# Charge and Shape on a VapC Toxin: A Designed Minibinder Examined Residue by Residue

The target is a bacterial type II toxin-antitoxin system VapC family toxin.

Target sequence: MRRPPASLERRVKVCIEANEPVAMSAVVYAEIRSGIAIAGNPQRHVESFGRLRAWLPVDDWTVEAAEAYTDICAALKPTGNLIGAMDMLIAAHALALGATLVTNNEKEFGRVPGLKVENWTK

Starting binder: MISEELKEKIKKFFKKLGLKIFLDPRDFKGYSPEEIFELILTKPYEKIKDPKDKKEFLKLLEEIEKQ

Co-folded model of the target and the binder:
Amino acid sequence: MRRPPASLERRVKVCIEANEPVAMSAVVYAEIRSGIAIAGNPQRHVESFGRLRAWLPVDDWTVEAAEAYTDICAALKPTGNLIGAMDMLIAAHALALGATLVTNNEKEFGRVPGLKVENWTK
Amino acid sequence: MISEELKEKIKKFFKKLGLKIFLDPRDFKGYSPEEIFELILTKPYEKIKDPKDKKEFLKLLEEIEKQ
Repeated sequence: MRRPPASLERRVKVCIEANEPVAMSAVVYAEIRSGIAIAGNPQRHVESFGRLRAWLPVDDWTVEAAEAYTDICAALKPTGNLIGAMDMLIAAHALALGATLVTNNEKEFGRVPGLKVENWTK
Repeated sequence: MISEELKEKIKKFFKKLGLKIFLDPRDFKGYSPEEIFELILTKPYEKIKDPKDKKEFLKLLEEIEKQ
């Protein structure tokens, strides 16, 4: 399926309006967008991110994610298995939503109990 | 823009399947935005295992086209 039919593209865009089934965490958004801003908002990077945003909606980080974060801290801190601070927030967000986290950093995120992790690039 | 009723129907459908995916575009170094788009378009559909659920999804897409 190299190029989907025009009706399929329209259907996927509509699912994106519903924020289903694929999204990025607002935490990931913040890291990417701030990195672009720190670099001086280069036009190429701003435009590339804009094109991606048309197909990858953003889910807000919530109180439910904060509760999941507490659970991750309690599980990982006593064993010395904490992961990076921003990665903790991302993992918590995925857990709160029952989401599968697609990542190349399987070693880090695999330490989070109950988190479904996949790698789409290997 | 689709109706709020249809948005809720779509949300309920994917929640019923337990199909929610978080993706970090930074993990796709070397991929063009277009290559990432292709994954976003294809991977969720491939994860629907039950043919009845695939058929229901296609019916939802027909409803979307009518709006």

All structures and binding effects described here are computed, not measured, and experiments could show something different.

## The strand's edges and the charged rim

The first mutant carried lysine 20 to valine. In the starting design, the binder's Lys20 sat in the loop leading into its short strand. It formed a salt bridge with the target's Asp59, packed against Ala99, and shared backbone hydrogen bonds with Thr100. Predicted binding was weaker with valine, so Lys20 stayed. Val20 kept the contact with Ala99 and the backbone pairing, but an uncharged side chain cannot form a salt bridge with Asp59, which probably explains the loss.

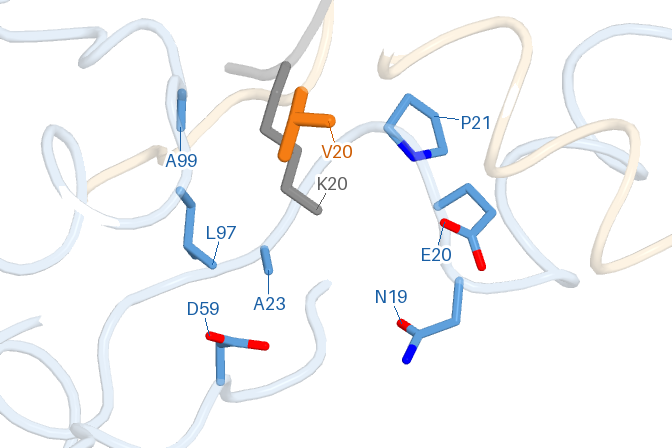
Lysine 20 to valine, with the old side chain in gray, the new one in orange and target residues including Asp59, Leu97 and Ala99 in blue. These views use one predicted model apiece and draw its polar contacts as dashes; the discussion ignores those that don't recur across predictions.

A triple mutant combined arginine 26 to glutamate, lysine 43 to tyrosine and glutamate 65 to glutamine. Arg26, in the loop after the strand, packed on the target's Glu31 and Ile32 and formed a salt bridge with Glu31. Lys43, on the second helix, lay against Trp120, while Glu65, on the third helix, formed a salt bridge with Arg11. The combination was predicted to be strongly deleterious and was dropped. The model gave no reliable placement for the altered complex, so its contacts cannot be read. Putting a glutamate opposite the target's Glu31 may have contributed through repulsion, but the three mutations were not separated.

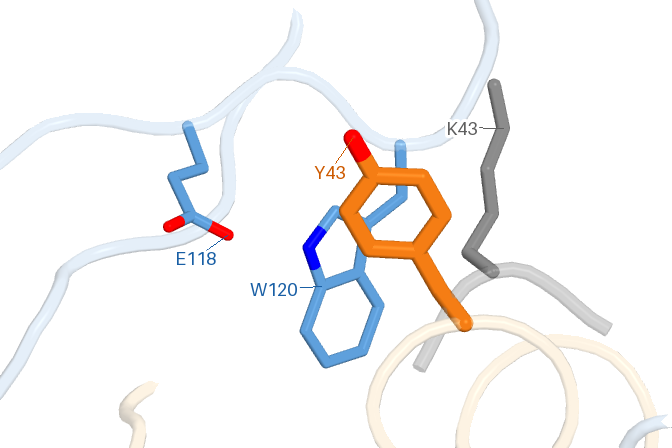
Lysine 43 to tyrosine, shown with the target's Glu118 and Trp120.

## The outer helices against the target's first helix

Leucine 61 to aspartate changed the binder's third helix, where Leu61 had packed on the target's Arg11. The modelled interaction became much stronger, and Asp61 was carried into the working design. The new side chain packed on Arg10 and formed a salt bridge with it. This target helix is rich in positive charge, so replacing a greasy residue with an acidic one is a likely reason for the gain. At the binder's other end, Ile2 also gained packing and a backbone hydrogen bond to Glu17.

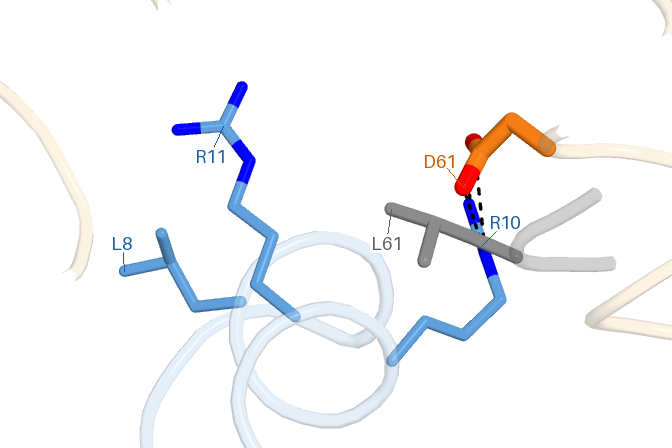
Leucine 61 to aspartate, shown with the target's Leu8, Arg10 and Arg11.

Lysine 7 to isoleucine was tested on the first helix. In the working design, the Lys7 side chain made a hydrogen bond to the backbone of the target's Glu17 and packed on Glu17 and Ala18. The mutation was predicted to be deleterious, and lysine was kept. Ile7 still packed on Glu17 and Ala18 and added Val14, but it could not replace the polar contact. That loss may matter, although Ile2 also lost its contacts with Glu17.

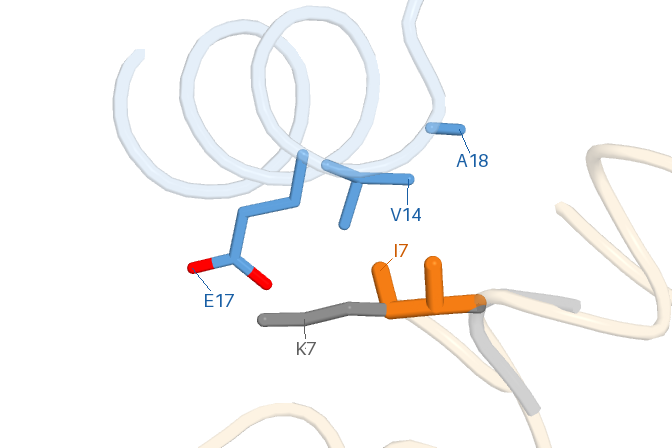
Lysine 7 to isoleucine, with the old binder laid onto the new pose, near the target's Val14, Glu17 and Ala18.

## The central strand and its flanks

Another mutant joined phenylalanine 22 to isoleucine, phenylalanine 37 to valine and glutamate 65 to lysine. Phe22, in the binder's strand, reached into a broad surface made by the target's Ala23, Met24, Ser25, Asp59, His93, Ala94 and Leu97, while its backbone paired with Thr100 and Val102. Phe37 packed on Val12 and Trp55, and Glu65 on Arg10. Predicted binding was much weaker, and none of the three changes was kept. Ile22 held its backbone pairing but packed only on Ala94, Leu97 and Leu101. Val37 lost Val12, and Lys65 made only slight contact with Arg10, a residue of like charge. Reduced packing around position 22 is one plausible cause, but the shares cannot be divided.

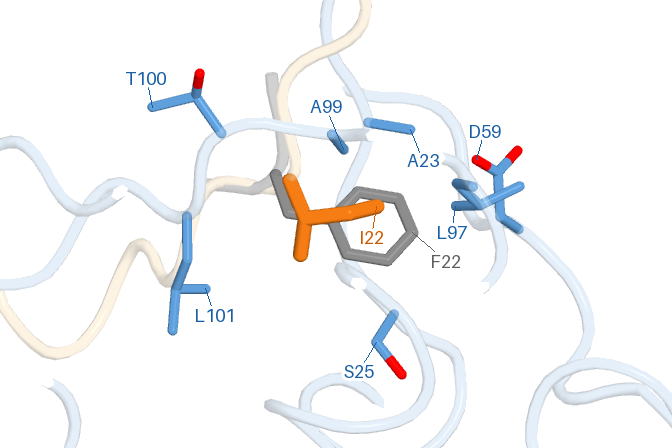
Phenylalanine 22 to isoleucine, shown with target residues including Ser25, Asp59, Leu97 and Leu101.

Lysine 11 to asparagine altered the first helix, where Lys11 had packed on the target's Glu20. The modelled interaction became much weaker, so the working design was unchanged. Asn11 only grazed Ala18 and Asn19. The shorter, uncharged side chain probably gave up a favorable position beside an acidic residue. Ile10 and Phe14 also lost their packing on Glu20.

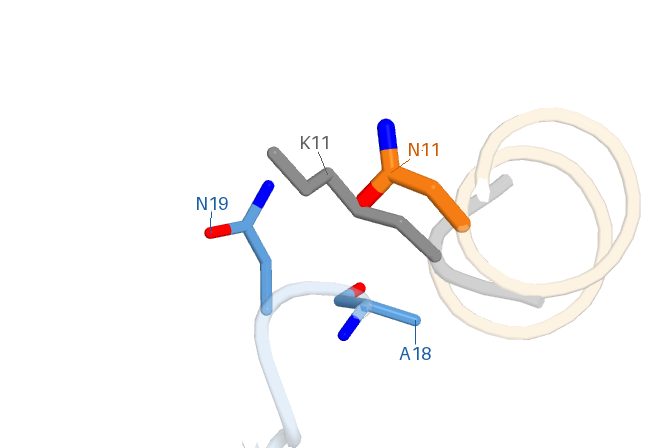
Lysine 11 to asparagine, with the old binder laid onto the new pose, near the target's Ala18 and Asn19.

Leucine 23 to tyrosine changed the strand residue beside Phe22. Leu23 packed on the target's Val22 and Trp120, and its backbone paired with Ala23. This mutation was predicted to be strongly deleterious and was not adopted. Tyr23 kept the backbone pairing but shifted its packing to Leu56 and Val102, leaving Val22 and Trp120. A larger side chain with a polar hydroxyl probably suited this greasy site less well than leucine.

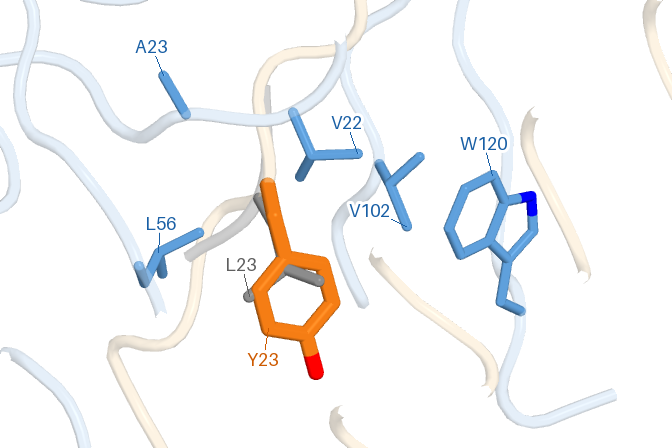
Leucine 23 to tyrosine, shown with the target's Val22, Ala23, Leu56, Val102 and Trp120.

Three helix positions changed together in a mutant with lysine 11 to glutamate, leucine 41 to alanine and lysine 43 to phenylalanine. Lys11 packed on the target's Glu20 and Lys43 on Trp120. Leu41 packed on Arg11 and Val12, and its backbone made a hydrogen bond to Arg11. Predicted binding was much weaker, and the mutant was set aside. Glu11 and Ala41 made only marginal contacts, whereas Phe43 packed on Pro21, Val22 and Trp120. The smaller side chain at 41 and the reversed charge at 11 could each have hurt, but this combination cannot say which did.

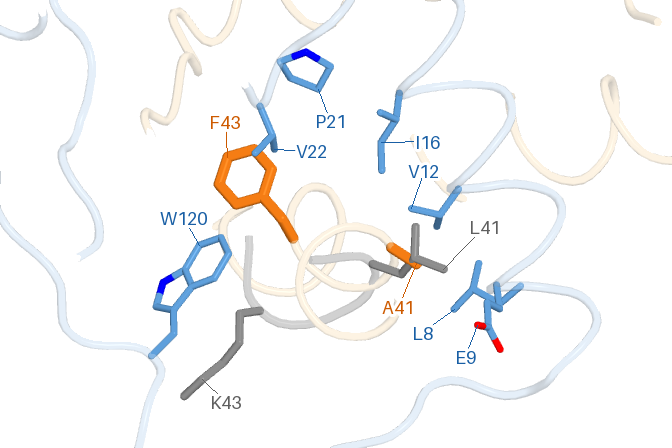
Leucine 41 to alanine and lysine 43 to phenylalanine, shown with target residues including Val12, Pro21, Val22 and Trp120.

A further combination held leucine 23 to phenylalanine, proline 25 to isoleucine and tyrosine 31 to phenylalanine. Leu23 had the contacts already described, Pro25 packed on the target's Ile32, Leu52 and Leu56, and Tyr31 on Thr121. The set was predicted to be deleterious, and the original residues remained. Phe23 retained Trp120 but lost Val22, as Tyr23 had. Ile25 kept its old contacts and added Met24, and Phe31 still packed on Thr121. The bulkier residue at 23 is therefore a reasonable suspect, though not an isolated one.

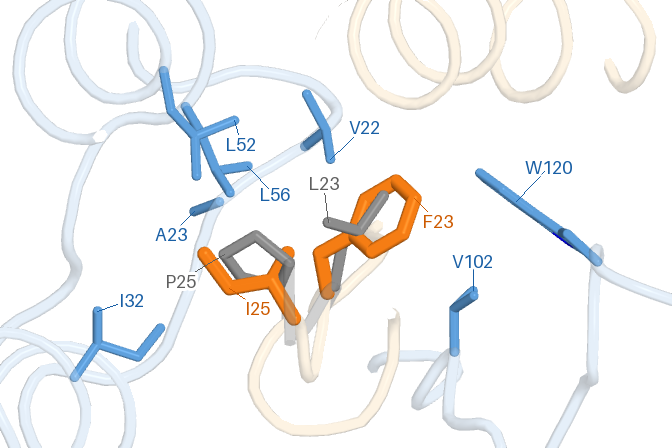
Leucine 23 to phenylalanine and proline 25 to isoleucine, shown with target residues including Val22, Ile32, Leu56 and Trp120.

## The loop after the strand

Tyrosine 31 to leucine tested the loop residue that packed on the target's Thr121. The modelled interaction weakened greatly, and Tyr31 was retained. Leu31 made no lasting contact with the target. Losing the aromatic ring probably removed this small anchor; phenylalanine, which is also aromatic, had preserved the contact in the preceding combination.

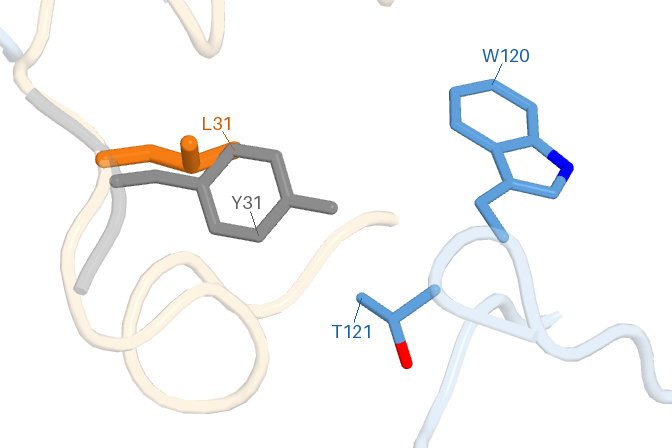
Tyrosine 31 to leucine, shown with the target's Trp120 and Thr121.

One mutant brought together lysine 15 to arginine, aspartate 27 to serine and phenylalanine 37 to glycine. Lys15 had only brushed the target's Leu97. Asp27 packed on Thr103 and Asn104, with side-chain hydrogen bonds to Thr103 and to the backbone of Asn104, plus a backbone hydrogen bond to Asn104. Phe37 packed on Val12 and Trp55. Predicted binding was stronger, and all three mutations entered the working design. Arg15 formed a salt bridge with Glu20, and Ser27 kept the earlier bonds while adding one to the Asn104 side chain. Gly37 barely met Trp55, but the binder's Glu34 now packed there. The added polar contacts may explain the gain, though the contributions were not separated.

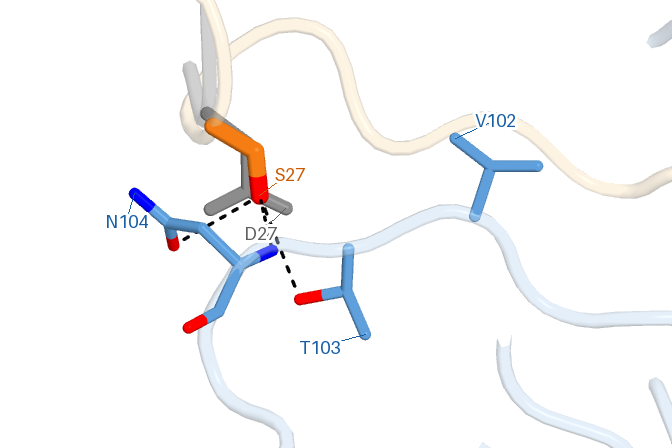
Aspartate 27 to serine, shown with the target's Val102, Thr103 and Asn104.

## The surface around Phe22 and the second helix

Phenylalanine 22 to leucine was tried alone against the same broad surface as before. It was predicted to be deleterious, so Phe22 stayed. Leu22 preserved the backbone pairing and much of the packing, but lost contact with the target's Met24 and Asp59. The smaller, non-aromatic side chain probably filled the site less completely.

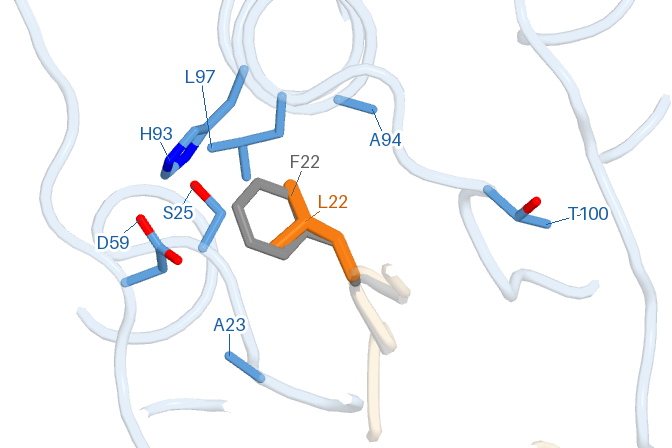
Phenylalanine 22 to leucine, shown with target residues including Asp59, His93, Ala94 and Leu97.

Phenylalanine 14 to tryptophan, phenylalanine 28 to valine and glutamate 34 to alanine formed another triple mutant. Phe14 packed on the target's Glu20 and Pro21, and Phe28 on Val102, Trp120 and Thr121. Glu34 made a salt bridge with Arg51 and packed on Trp55. The modelled interaction was much weaker, and the working design stood. No dependable arrangement of the complex emerged, so the new contacts are unknown. Losing the negative partner of Arg51 may have contributed, but so may either of the other changes.

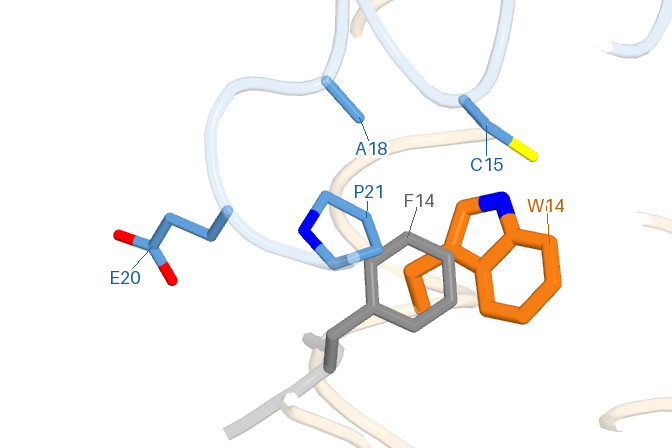
Phenylalanine 14 to tryptophan, shown with the target's Cys15, Ala18, Glu20 and Pro21.

Methionine 1 to serine, phenylalanine 22 to leucine and glycine 37 to leucine were then combined. Met1 barely met the target's Lys13 and Glu17, Phe22 filled its usual site, and Gly37 skimmed Trp55. Predicted binding was weaker, and no change was carried forward. Ser1 touched Glu17 only lightly, and Leu22 again lost Met24 and Asp59. Leu37 did pack on Trp55, but this evidently did not compensate. The reduced packing at 22 is a likely contributor, given its effect alone.

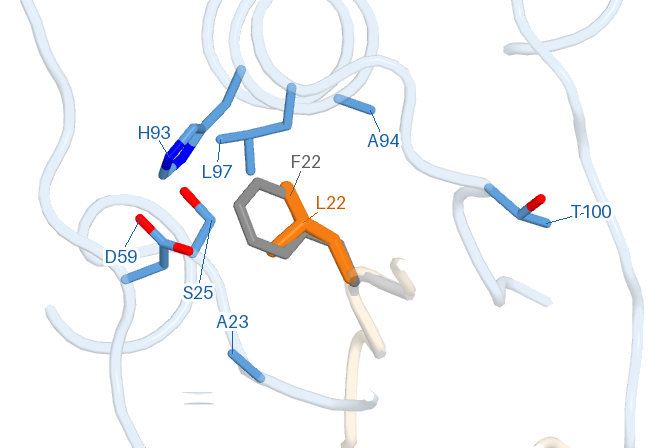
Phenylalanine 22 to leucine in the combined mutant, shown with target residues including Ser25, Asp59, His93 and Leu97.

Lysine 7 to isoleucine, phenylalanine 22 to isoleucine and isoleucine 64 to valine made up another mutant. Lys7 and Phe22 had the contacts already described, while Ile64 packed on the target's Arg10 and Val14. The combination was predicted to be neutral, and the working design was left as it was. Ile7 kept only Ala18, Ile22 packed on Ala94, Leu97 and Leu101, and Val64 retained both partners. The contacts do not explain why these losses cost so little here, and the result tempers the case for needing Lys7 or Phe22 in every context.

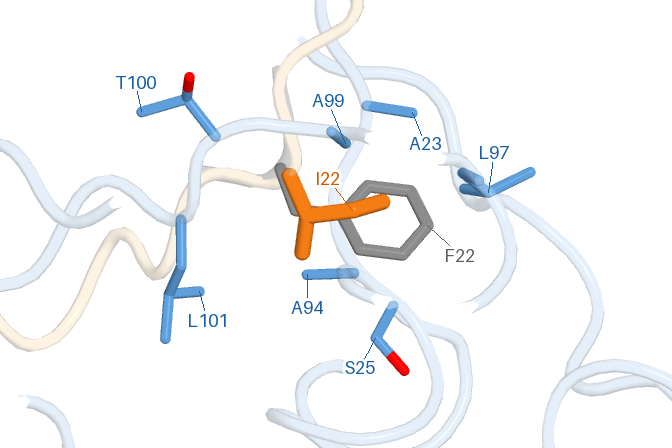
Phenylalanine 22 to isoleucine in the combined mutant, shown with target residues including Ala94, Leu97 and Leu101.

Lysine 20 to valine returned with glutamate 34 to aspartate and glutamate 65 to tryptophan. In the working design, Lys20 formed salt bridges with the target's Glu20 and Asp59, and its side chain also made a hydrogen bond to the backbone of Asn19. Glu34 paired with Arg51 and packed on Trp55, and Glu65 packed on Arg10. The set was predicted to be strongly deleterious and was rejected. Val20 kept only Ala99 and the backbone pairing with Thr100. Asp34 made a hydrogen bond to Trp55 but lost Arg51, while Trp65 still packed on Arg10. The lost salt bridges offer a likely joint explanation.

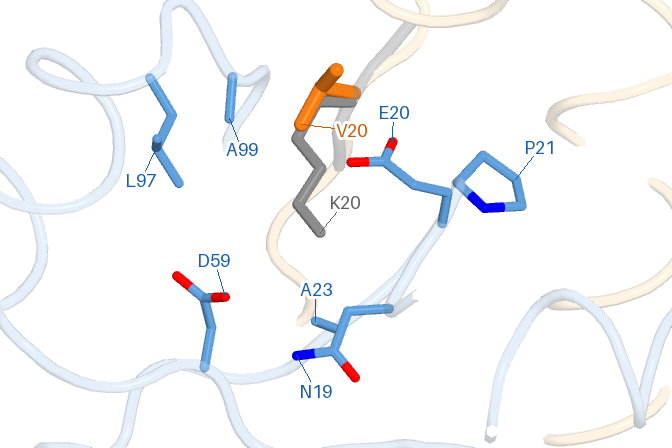
Lysine 20 to valine in the combined mutant, shown with target residues including Asn19, Glu20, Asp59 and Ala99.

## The approach to the strand and the second helix's core

Leucine 19 to arginine changed a loop residue that had only lightly touched the target's Pro21. The modelled interaction became much weaker, and leucine remained. Arg19 touched Pro21 just as lightly, so its own contacts do not account for the result. Elsewhere, Ile2 lost its contacts with Lys13 and Glu17, but the link to position 19 is unclear.

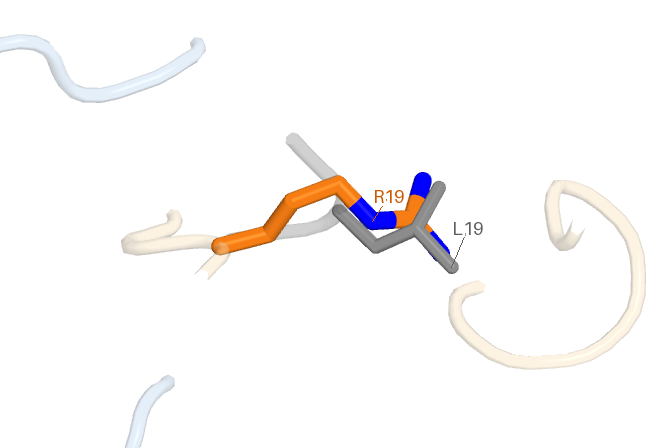
Leucine 19 to arginine, with no target residue close enough to be drawn.

Leucine 41 to tyrosine replaced a second-helix residue that packed on the target's Arg11, Val12 and Trp55 and made a backbone hydrogen bond to Arg11. Predicted binding was much weaker, and Leu41 was kept. Tyr41 packed on Leu8, Arg11 and Val12, but lost Trp55 and the backbone hydrogen bond. Its greater bulk and polar hydroxyl probably suited the site poorly.

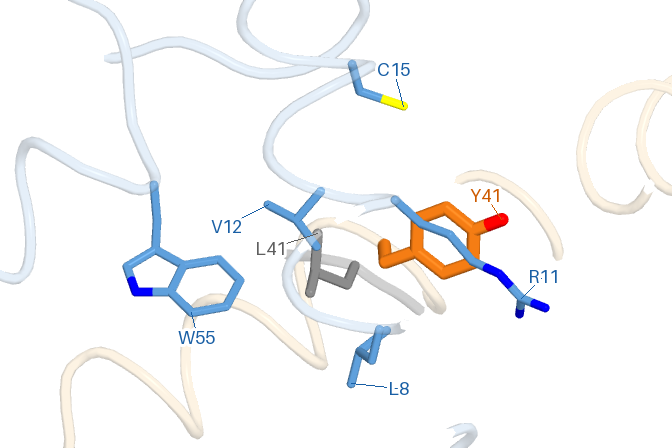
Leucine 41 to tyrosine, shown with the target's Leu8, Arg11, Val12, Cys15 and Trp55.

## The complete interface

The best design overall was the working design carrying leucine 61 to aspartate, lysine 15 to arginine, aspartate 27 to serine and phenylalanine 37 to glycine. Its predicted binding was far stronger than that of the starting design.

Final binder: MISEELKEKIKKFFRKLGLKIFLDPRSFKGYSPEEIGELILTKPYEKIKDPKDKKEFLKLDEEIEKQ

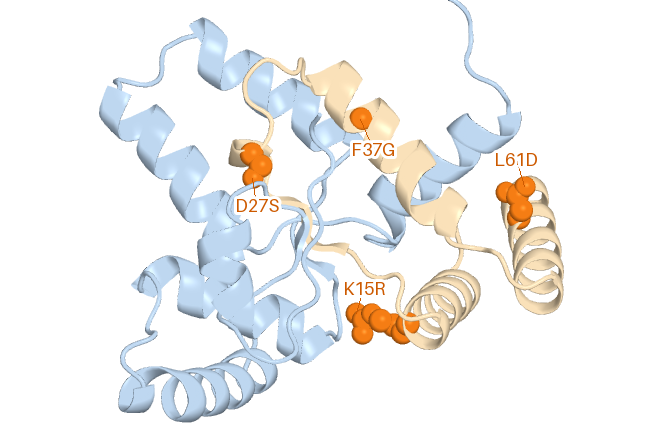
The whole final complex, with the target in pale blue, the binder in pale orange and the side chains that differ from the start as orange spheres.

## What this target wants from a binder

The predictions favor a binder strand that pairs with the target's backbone and carries well-fitted greasy side chains. Leucine suited position 23, where tyrosine was strongly unfavorable alone and phenylalanine fared poorly in company. Phenylalanine was favored at 22, since leucine weakened the modelled interaction, though isoleucine was tolerated in one combination. Position 41 favored leucine over tyrosine, and alanine also appeared in a losing set. An aromatic residue seemed useful at 31, beside Thr121.

Charge should complement the target's surface. The clearest gain came from aspartate at 61, facing Arg10. Lysine was favored at 20, near Glu20 and Asp59, and at 11, near Glu20. Glutamate at 34 and arginine at 26 had fitting partners in Arg51 and Glu31, but their replacements were tested only in groups. Lysine at 7 looked helpful in one setting and dispensable in another.

Arginine at 15 and serine at 27 accompanied a gain, so they are promising rather than proven individually. Glycine at 37 came with them, which suggests that a large side chain is not essential there. What the predictions advise against is removing charges that face opposite charges, placing like charges together, and forcing bulk into the sites of Leu23 and Leu41. Leu19 also deserves caution: arginine there was strongly unfavorable, for reasons the contacts do not reveal.